Side-chain choices for a nanobody against a Hahella DUF6916 protein

The target is a DUF6916 domain-containing protein from Hahella, possibly just one domain of it. The binder is a nanobody of 119 residues. All structures and binding changes here are computed predictions rather than experimental observations.

Target sequence: MFTHDQFQSNQDKTFYATYDSSQPPLELTLVEVSDKKELGGGFESFSVIFKAGKDKGLMPQQTCAVKNDNCGAHDIFIVPVAEKDDCYLYESVFSYKVGN

Starting design: EVQLVESGGGLVKPGGSLRLSCAASGFTLRWSVMAWFRQAPGKEREFVSKITMTYITKYADSVKGRFTISRDNAKNSLYLQMNSLRAEDTAVYYCARLKDYWSPDEWIWGQGTLVTVSS

In silico complex, binder last:
């Protein structure tokens, strides 16, 4: 799993989402990393927001392989959350038990 | 059309409190970076506070601990709770929305609401 520190260290960097093996990866720019929040029961969460240009259309919500040159590759769940004039915004939410 | 309409300004004595509201239309406030700025007479507009899409808040040093930014996504509204007001807080207060992420220093502005802190 990507860590909170990995995302914080790569703010404004490009991540690559591969969800259709017949197509080039979608370029995602990491634009926000939330603070960690306690959920109770020893769990924490945080979220990240990506932006992407509109030239490849909207990526539907799904789990896909996402990689970054500094952080490696992981499967993450990504949800489109907004359309702006010049981009789409996507959110990934991470929930995990502290100490794992 | 994007519009930001501020309200809640007025005359208040030092040490008092005011709550500013900003009603947003033409966009979903939930997925926007929102801010308050202020402009005192004869001075440049200055940053007061912002709240990001992921609820990170930032404050100018001069207001930290006294002002609280918040939003109500169901009402598409942004708020600024101002406590322990000082004469130096006298200004026109502007609600602002970050225009987009390719030009991070550009804001869409409201018309402003006047706050006067005076004895």
């Amino acid at each position: 799993m990507f860590t909170h520190d990995q995302f914080q260290s790569n703010q404004d960097k490009t991540f690559y989402a591969t969800y259709d093996s017949s197509q080039p990866p979608l370029e995602l720019t990491l634009v926000e990393v939330s603070d960690k929040k306690e959920l109770g029961g020893g769990f924490e969460s945080f979220s990240v927001i990506f932006k992407a240009g509109k030239d490849k259309g909207l990526m539907p919500q799904q789990t896909c392989a996402v990689k970054n040159d500094n952080c490696g590759a992981h499967d993450i769940f990504i949800v489109p959350v907004a359309e702006k004039d010049d981009c789409y915004l996507y959110e990934s939410v991470f929930s995990y038990k502290v100490g794992n | 059309e994007v519009q930001l309409v501020e309200s809640g300004g007025g005359l208040v004595k030092p040490g008092g409190s005011l709550r500013l509201s900003c009603a947003a239309s033409g966009f979903t406030l939930r997925w926007s970076v929102m801010a308050w700025f202020r402009q005192a007479p004869g001075k440049e507009r200055e940053f007061v506070s912002k709240i990001t899409m992921t609820y990170i808040t930032k404050y100018a040093d001069s207001v930290k601990g006294r002002f609280t930014i918040s939003r109500d996504n169901a009402k598409n509204s942004l708020y600024l709770q101002m406590n322990s007001l000082r004469a130096e807080d006298t200004a026109v207060y502007y609600c602002a929305r970050l225009k987009d992420y390719w030009s991070p220093d550009e804001w869409i502005w409201g018309q402003g609401t006047l706050v006067t802190v005076s004895s």

Residues are numbered sequentially along each chain, not by an antibody scheme. The starting design meets the target's strands and adjoining loops with all three CDRs. In CDR1, Trp31 lies against target Val81 and Ala82, and Ser32 hydrogen-bonds to target Lys84. In CDR2, Thr52, Met53 and Thr54 gather around target Glu32. In CDR3, Tyr101 and Trp102 rest against target Lys51, while Arg97 and Asp100 sit near like charges, target Lys84 and Asp86 respectively. Each candidate is made from the baseline, the best design so far, and is compared with it.

1. Met53→Phe scores below the baseline. The binder's methionine lies against target Glu32, Ile49 and Leu89, and its backbone hydrogen-bonds to Glu32. The candidate has no reliable modelled pose, so its new contacts are unknown. A rigid ring may fit this surface less easily than a flexible chain.

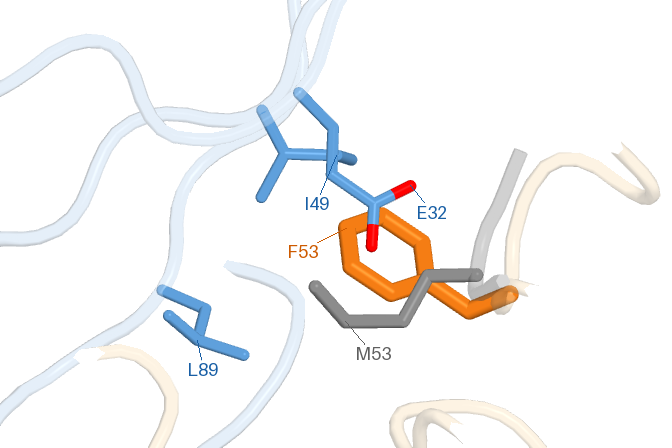
Met53→Phe overlaid on the baseline pose, with the old side chain gray, the new one orange, and target Glu32, Ile49 and Leu89 blue. Here and below, any dashes link polar atoms that lie close in one sampled model; the description keeps to bonds found in a majority of the models.

2. Thr54→His with Ile56→Tyr is predicted to be deleterious. Binder Thr54 hydrogen-bonds to target Glu32 through both side chain and backbone and touches Ser34 and Ile49, whereas binder Ile56 only grazes the target. Both replacements add bulk to CDR2, but the candidate cannot be placed with confidence, and neither mutation can be blamed alone.

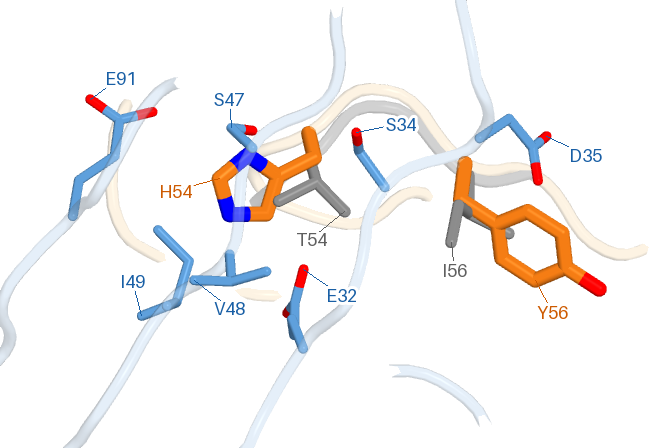
Thr54→His and Ile56→Tyr overlaid on the baseline pose, near target Glu32, Ser34, Asp35 and Ile49.

3. Trp31→Ile is inferior by the score. The binder's indole covers target Val81 and Ala82 and donates a hydrogen bond to the Val81 backbone. Isoleucine offers neither the broad face nor the donor, which may explain the result, although its placement is uncertain.

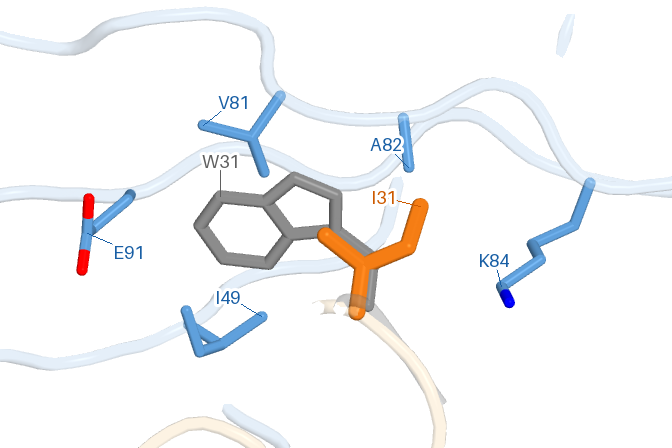
Trp31→Ile overlaid on the baseline pose, beside target Val81, Ala82 and Lys84.

4. Met53→His with Thr54→Pro is predicted to destabilize the complex. In the baseline, both binder positions make backbone hydrogen bonds to target Glu32. Proline removes a backbone NH and restricts the loop, while histidine brings polarity to a position facing target Ile49 and Leu89. Either could be costly, and no dependable pose emerges.

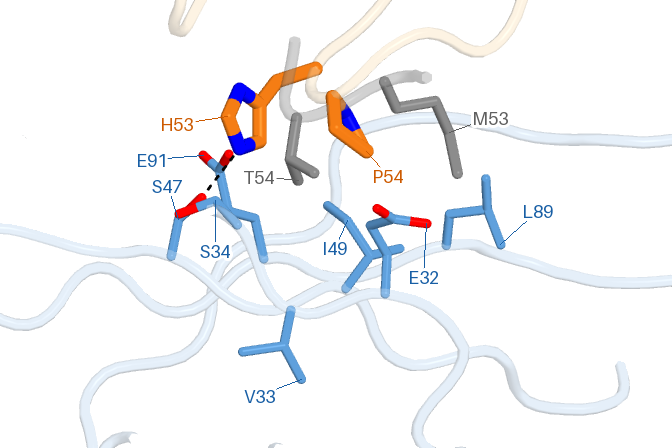
Met53→His and Thr54→Pro, with target Glu32, Ser34, Ile49 and Leu89.

5. Trp31→Asn with Thr52→Met scores below the baseline. The pair removes the binder's ring over target Val81 and Ala82, along with a hydroxyl that bonds to target Glu32. How the replacements sit is unresolved, and with two loops altered together their effects cannot be separated.

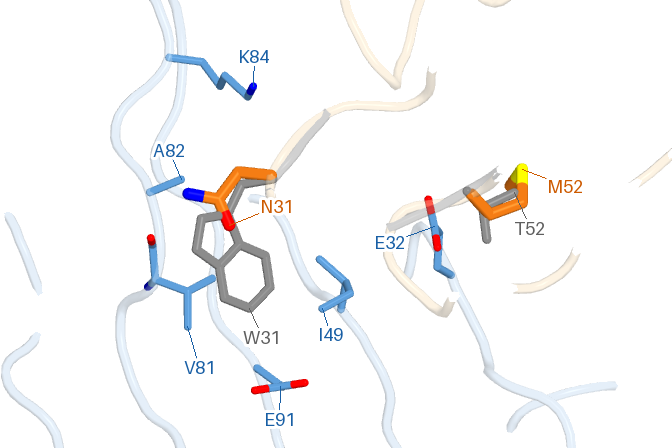
Trp31→Asn and Thr52→Met overlaid on the baseline pose, with target Glu32, Val81 and Ala82.

6. Trp102→Arg is predicted to be deleterious. The binder's tryptophan leans on target Lys51 and Asp86 and hydrogen-bonds to the latter. Arginine could in principle pair with that aspartate, but it would also bring positive charge near the lysine and give up the aromatic surface. Without a trustworthy pose, this remains an inference.

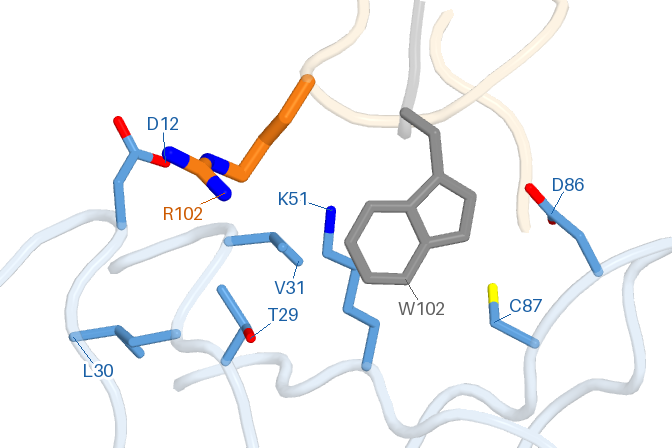
Trp102→Arg overlaid on the baseline pose, near target Lys51, Asp86 and Cys87.

7. Trp31→Leu is inferior to the baseline by the score. Like isoleucine, leucine cannot supply the side-chain hydrogen bond to the backbone of target Val81, and it too leaves the binding geometry unsettled. The two single mutations suggest that hydrophobicity alone is not enough at binder position 31.

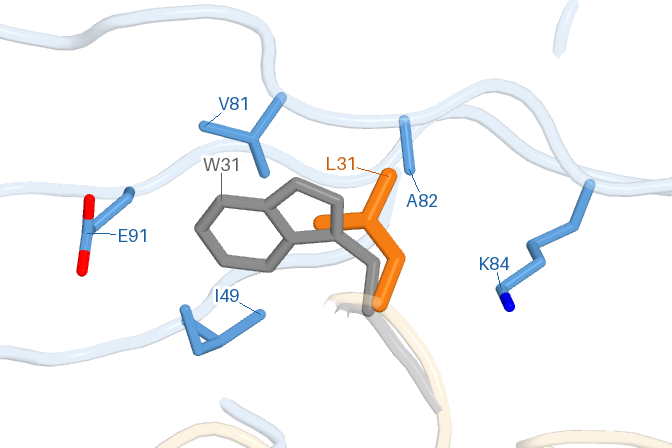
Trp31→Leu overlaid on the baseline pose, with target Ile49, Val81 and Ala82.

8. Trp31→Ile with Tyr101→Asn scores below the baseline. Besides the indole, the binder loses a ring that lies against target Val31 and Lys51. No reliable arrangement is predicted. Because Trp31→Ile is already unfavorable alone, this candidate says little about position 101.

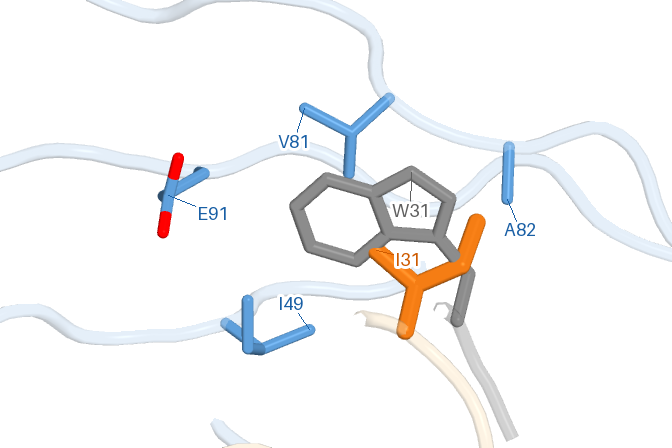
Trp31→Ile, with target Ile49, Val81, Ala82 and Glu91.

9. Thr52→Gly with Trp102→Phe is predicted to be beneficial. Binder Gly52 gives up the hydrogen bond to target Glu32 and now hardly reaches it. Binder Phe102 stays on target Lys51, adds contact with Ala52, Gly53 and Cys87, and bonds to Asp86 through its backbone instead of its side chain. The smaller ring may seat better, or glycine may relax CDR2, but neither effect is isolated. Both mutations enter the baseline.

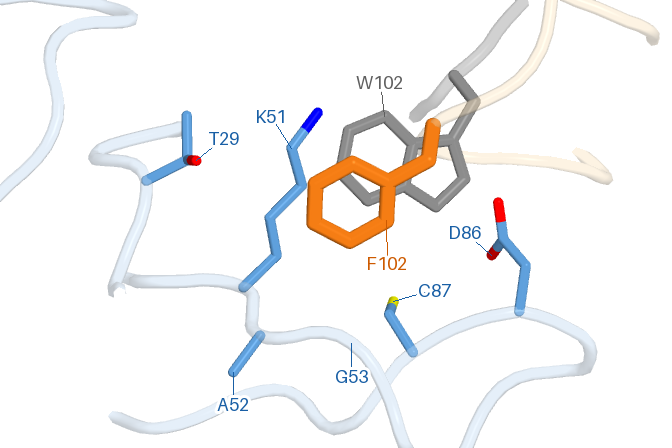
Trp102→Phe, among target Lys51, Ala52, Gly53, Asp86 and Cys87.

10. Gly52→Asn with Asp100→Tyr scores far below the new baseline. Binder Asp100 touches target Asp86 and lies near Asp85, so removing its charge might seem helpful. However, tyrosine adds bulk there, and asparagine puts a side chain back near target Glu32. The candidate cannot be positioned reliably, and the contacts do not reveal which change does the damage.

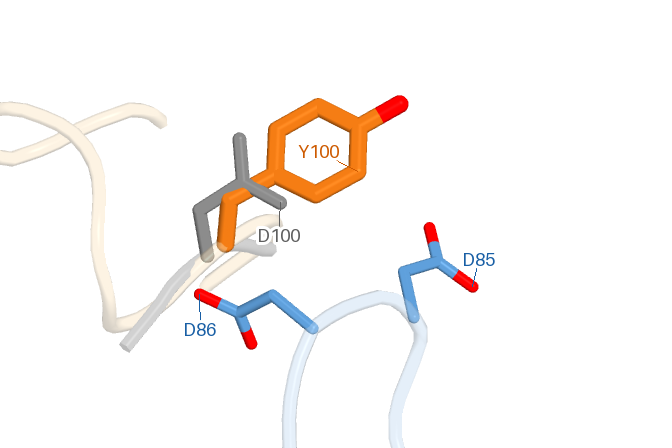
Asp100→Tyr overlaid on the baseline pose, beside target Asp85 and Asp86.

11. Thr54→Leu is predicted to stabilize the complex. Leucine loses the hydroxyl bond to target Glu32 but keeps the backbone bond, and its packing extends beyond Glu32, Ser34 and Ile49 to Val33, Ser47 and Val48. Binder Trp31 now reaches target Ile49, and binder Ile56 gains a backbone bond to Glu32. Binder Met53, Tyr101 and Phe102 lose packing on target Glu32, Leu89 and Gly53, respectively. Fuller coverage of the strands apparently outweighs these losses, and Leu54 is carried forward.

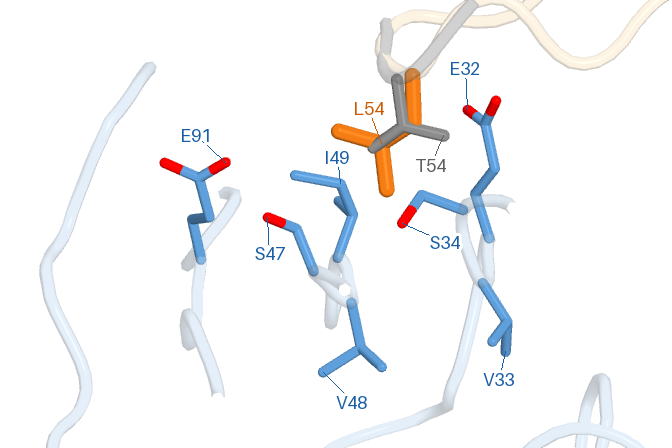
Thr54→Leu, with target Glu32, Val33, Ser34, Ser47, Val48 and Ile49.

12. Phe102→Tyr is inferior by the score. The ring remains on target Lys51 and Ala52, and the added hydroxyl bonds to the backbone of target Gly53. In exchange, the residue loses its contact with target Cys87 and its backbone bond to Asp86. The new hydrogen bond seems not to repay the interactions it displaces.

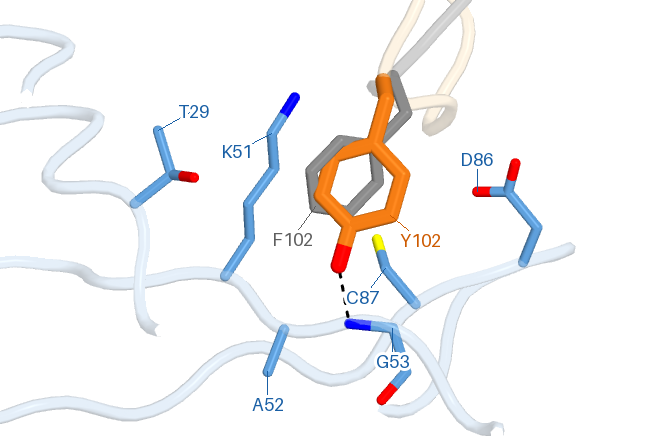
Phe102→Tyr, near target Lys51, Gly53, Asp86 and Cys87.

13. Tyr101→Ile is predicted to be strongly deleterious. In the current baseline, the tyrosine lies against target Lys84 and Cys87, with backbone bonds to Lys51 and Asp86. Isoleucine touches Lys51 and Cys87 and keeps the Lys51 bond, but loses the Lys84 contact and the Asp86 bond. Binder Trp31 and Met53 also leave target Ile49, and binder Arg97 comes near the like charge of Lys84. The ring may therefore help set the position of the whole nanobody.

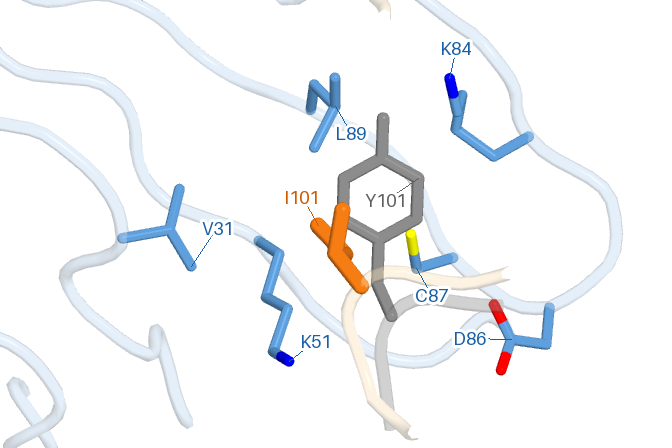
Tyr101→Ile, with target Lys51, Lys84, Asp86 and Cys87.

14. Met53→Lys scores far below the baseline. The binder's methionine rests on target Ile49 and Leu89, both nonpolar. Lysine is similarly long and flexible, but burying its charge there would probably be expensive. No credible pose is available to confirm this.

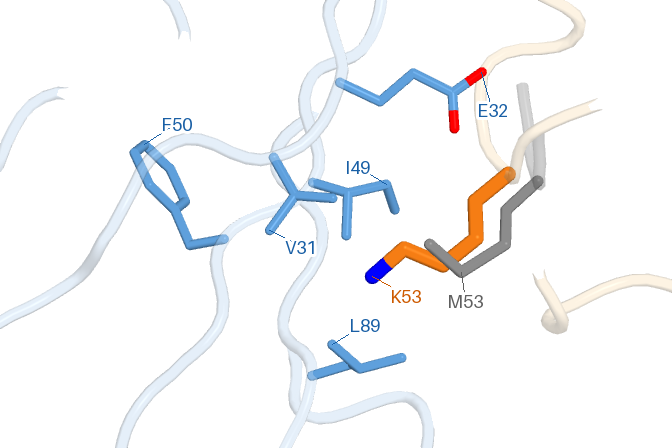
Met53→Lys overlaid on the baseline pose, with target Glu32, Ile49 and Leu89.

15. Ser32→Phe is predicted to destabilize the complex greatly. The serine's hydrogen bond to target Lys84 gives way to simple packing. Binder Tyr101 gains contact with target Lys51, but binder Trp31 loses target Ile49 and binder Met53 loses target Leu89. The large ring plausibly both deprives Lys84 of a polar partner and disturbs neighboring packing.

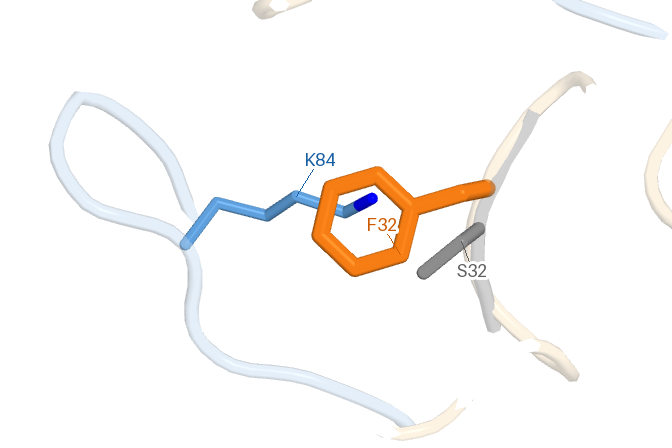
Ser32→Phe, beside target Lys84.

16. Leu54→Ile is far inferior by the score. The binder's leucine spans two stretches of the target, Glu32 to Ser34 and Ser47 to Ile49, whereas its isomer yields no convincing placement. Since size and hydrophobicity hardly change, shape is the likely cause: isoleucine branches next to the backbone, as threonine does, while leucine branches one carbon farther out.

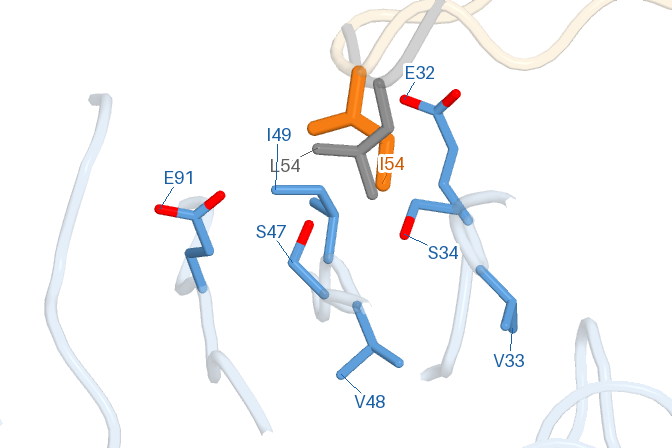
Leu54→Ile overlaid on the baseline pose, near target Glu32, Ser34, Ser47 and Ile49.

17. Phe102→Ser scores below the baseline. Serine keeps the backbone bond to target Asp86 and adds a side-chain bond to it, but abandons the packing on target Lys51, Ala52 and Cys87. Binder Ile56 also loses its bond to target Glu32. Extra contacts from binder Asp100 and Tyr101 apparently cannot replace the ring.

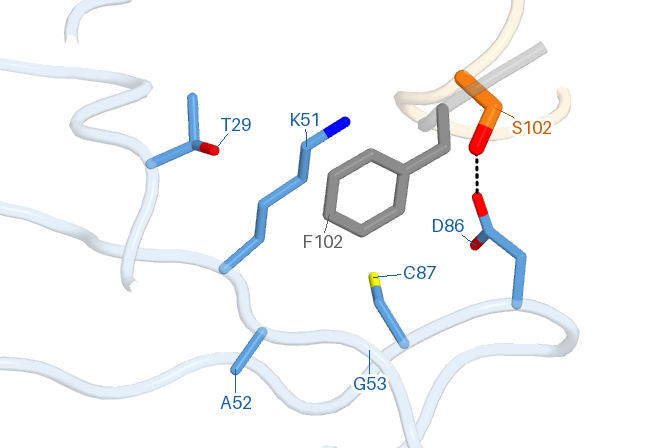
Phe102→Ser, with target Lys51, Ala52, Asp86 and Cys87.

18. Ser32→Asp is superior by the score. The hydrogen bond to target Lys84 becomes a salt bridge, binder Lys99 forms another with target Asp85, and binder Asp100 settles against target Asp86. Against this, binder Arg97 comes near Lys84, and binder Leu54 loses target Val33. The charge pairing probably outweighs these costs, and Asp32 is kept.

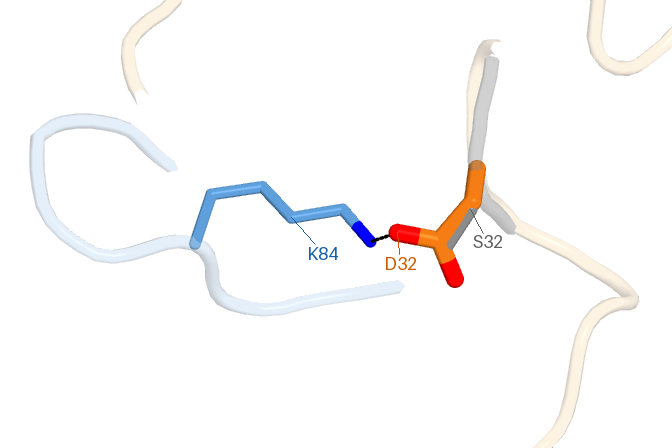
Ser32→Asp, beside target Lys84.

The best design of the series is candidate 18, which carries Ser32→Asp, Thr52→Gly, Thr54→Leu and Trp102→Phe. It scores far above the starting design, and its interface is predicted with confidence.

Final design: EVQLVESGGGLVKPGGSLRLSCAASGFTLRWDVMAWFRQAPGKEREFVSKIGMLYITKYADSVKGRFTISRDNAKNSLYLQMNSLRAEDTAVYYCARLKDYFSPDEWIWGQGTLVTVSS

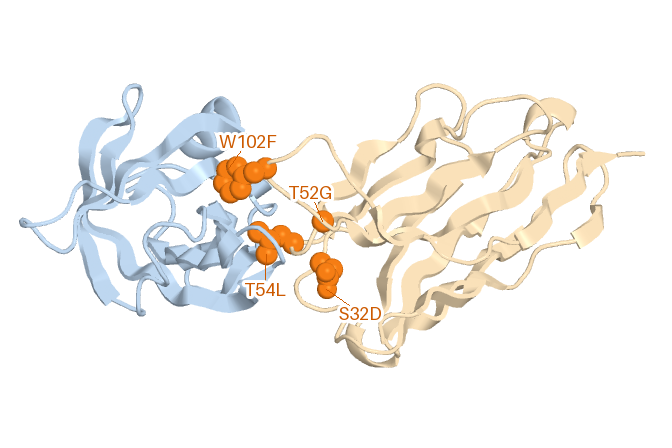
The whole final complex, with the target pale blue, the binder pale orange, and side chains that differ from the start as orange spheres.

In CDR1, the predictions favor tryptophan at position 31, spread over target Ile49, Val81, Ala82 and Glu91, and a small acidic side chain at 32 to pair with target Lys84. They disfavor aliphatic replacements at 31 and a bulky ring at 32.

In CDR2, they favor a backbone that hydrogen-bonds to target Glu32 from binder positions 53 to 56, together with nonpolar side chains of particular shape. Methionine at 53 suits target Ile49 and Leu89 better than phenylalanine or lysine, and leucine at 54 is preferred to the beta-branched threonine and isoleucine. Glycine at binder position 52 is compatible with this arrangement, although its own contribution is unknown.

In CDR3, they favor tyrosine at 101 against target Lys84, Cys87 and Leu89, and phenylalanine at 102 against target Lys51, Ala52 and Cys87, with both backbones bonded to target Asp86. The changes to avoid here, by these predictions, are giving up either ring and gaining a side-chain hydrogen bond at the expense of existing packing.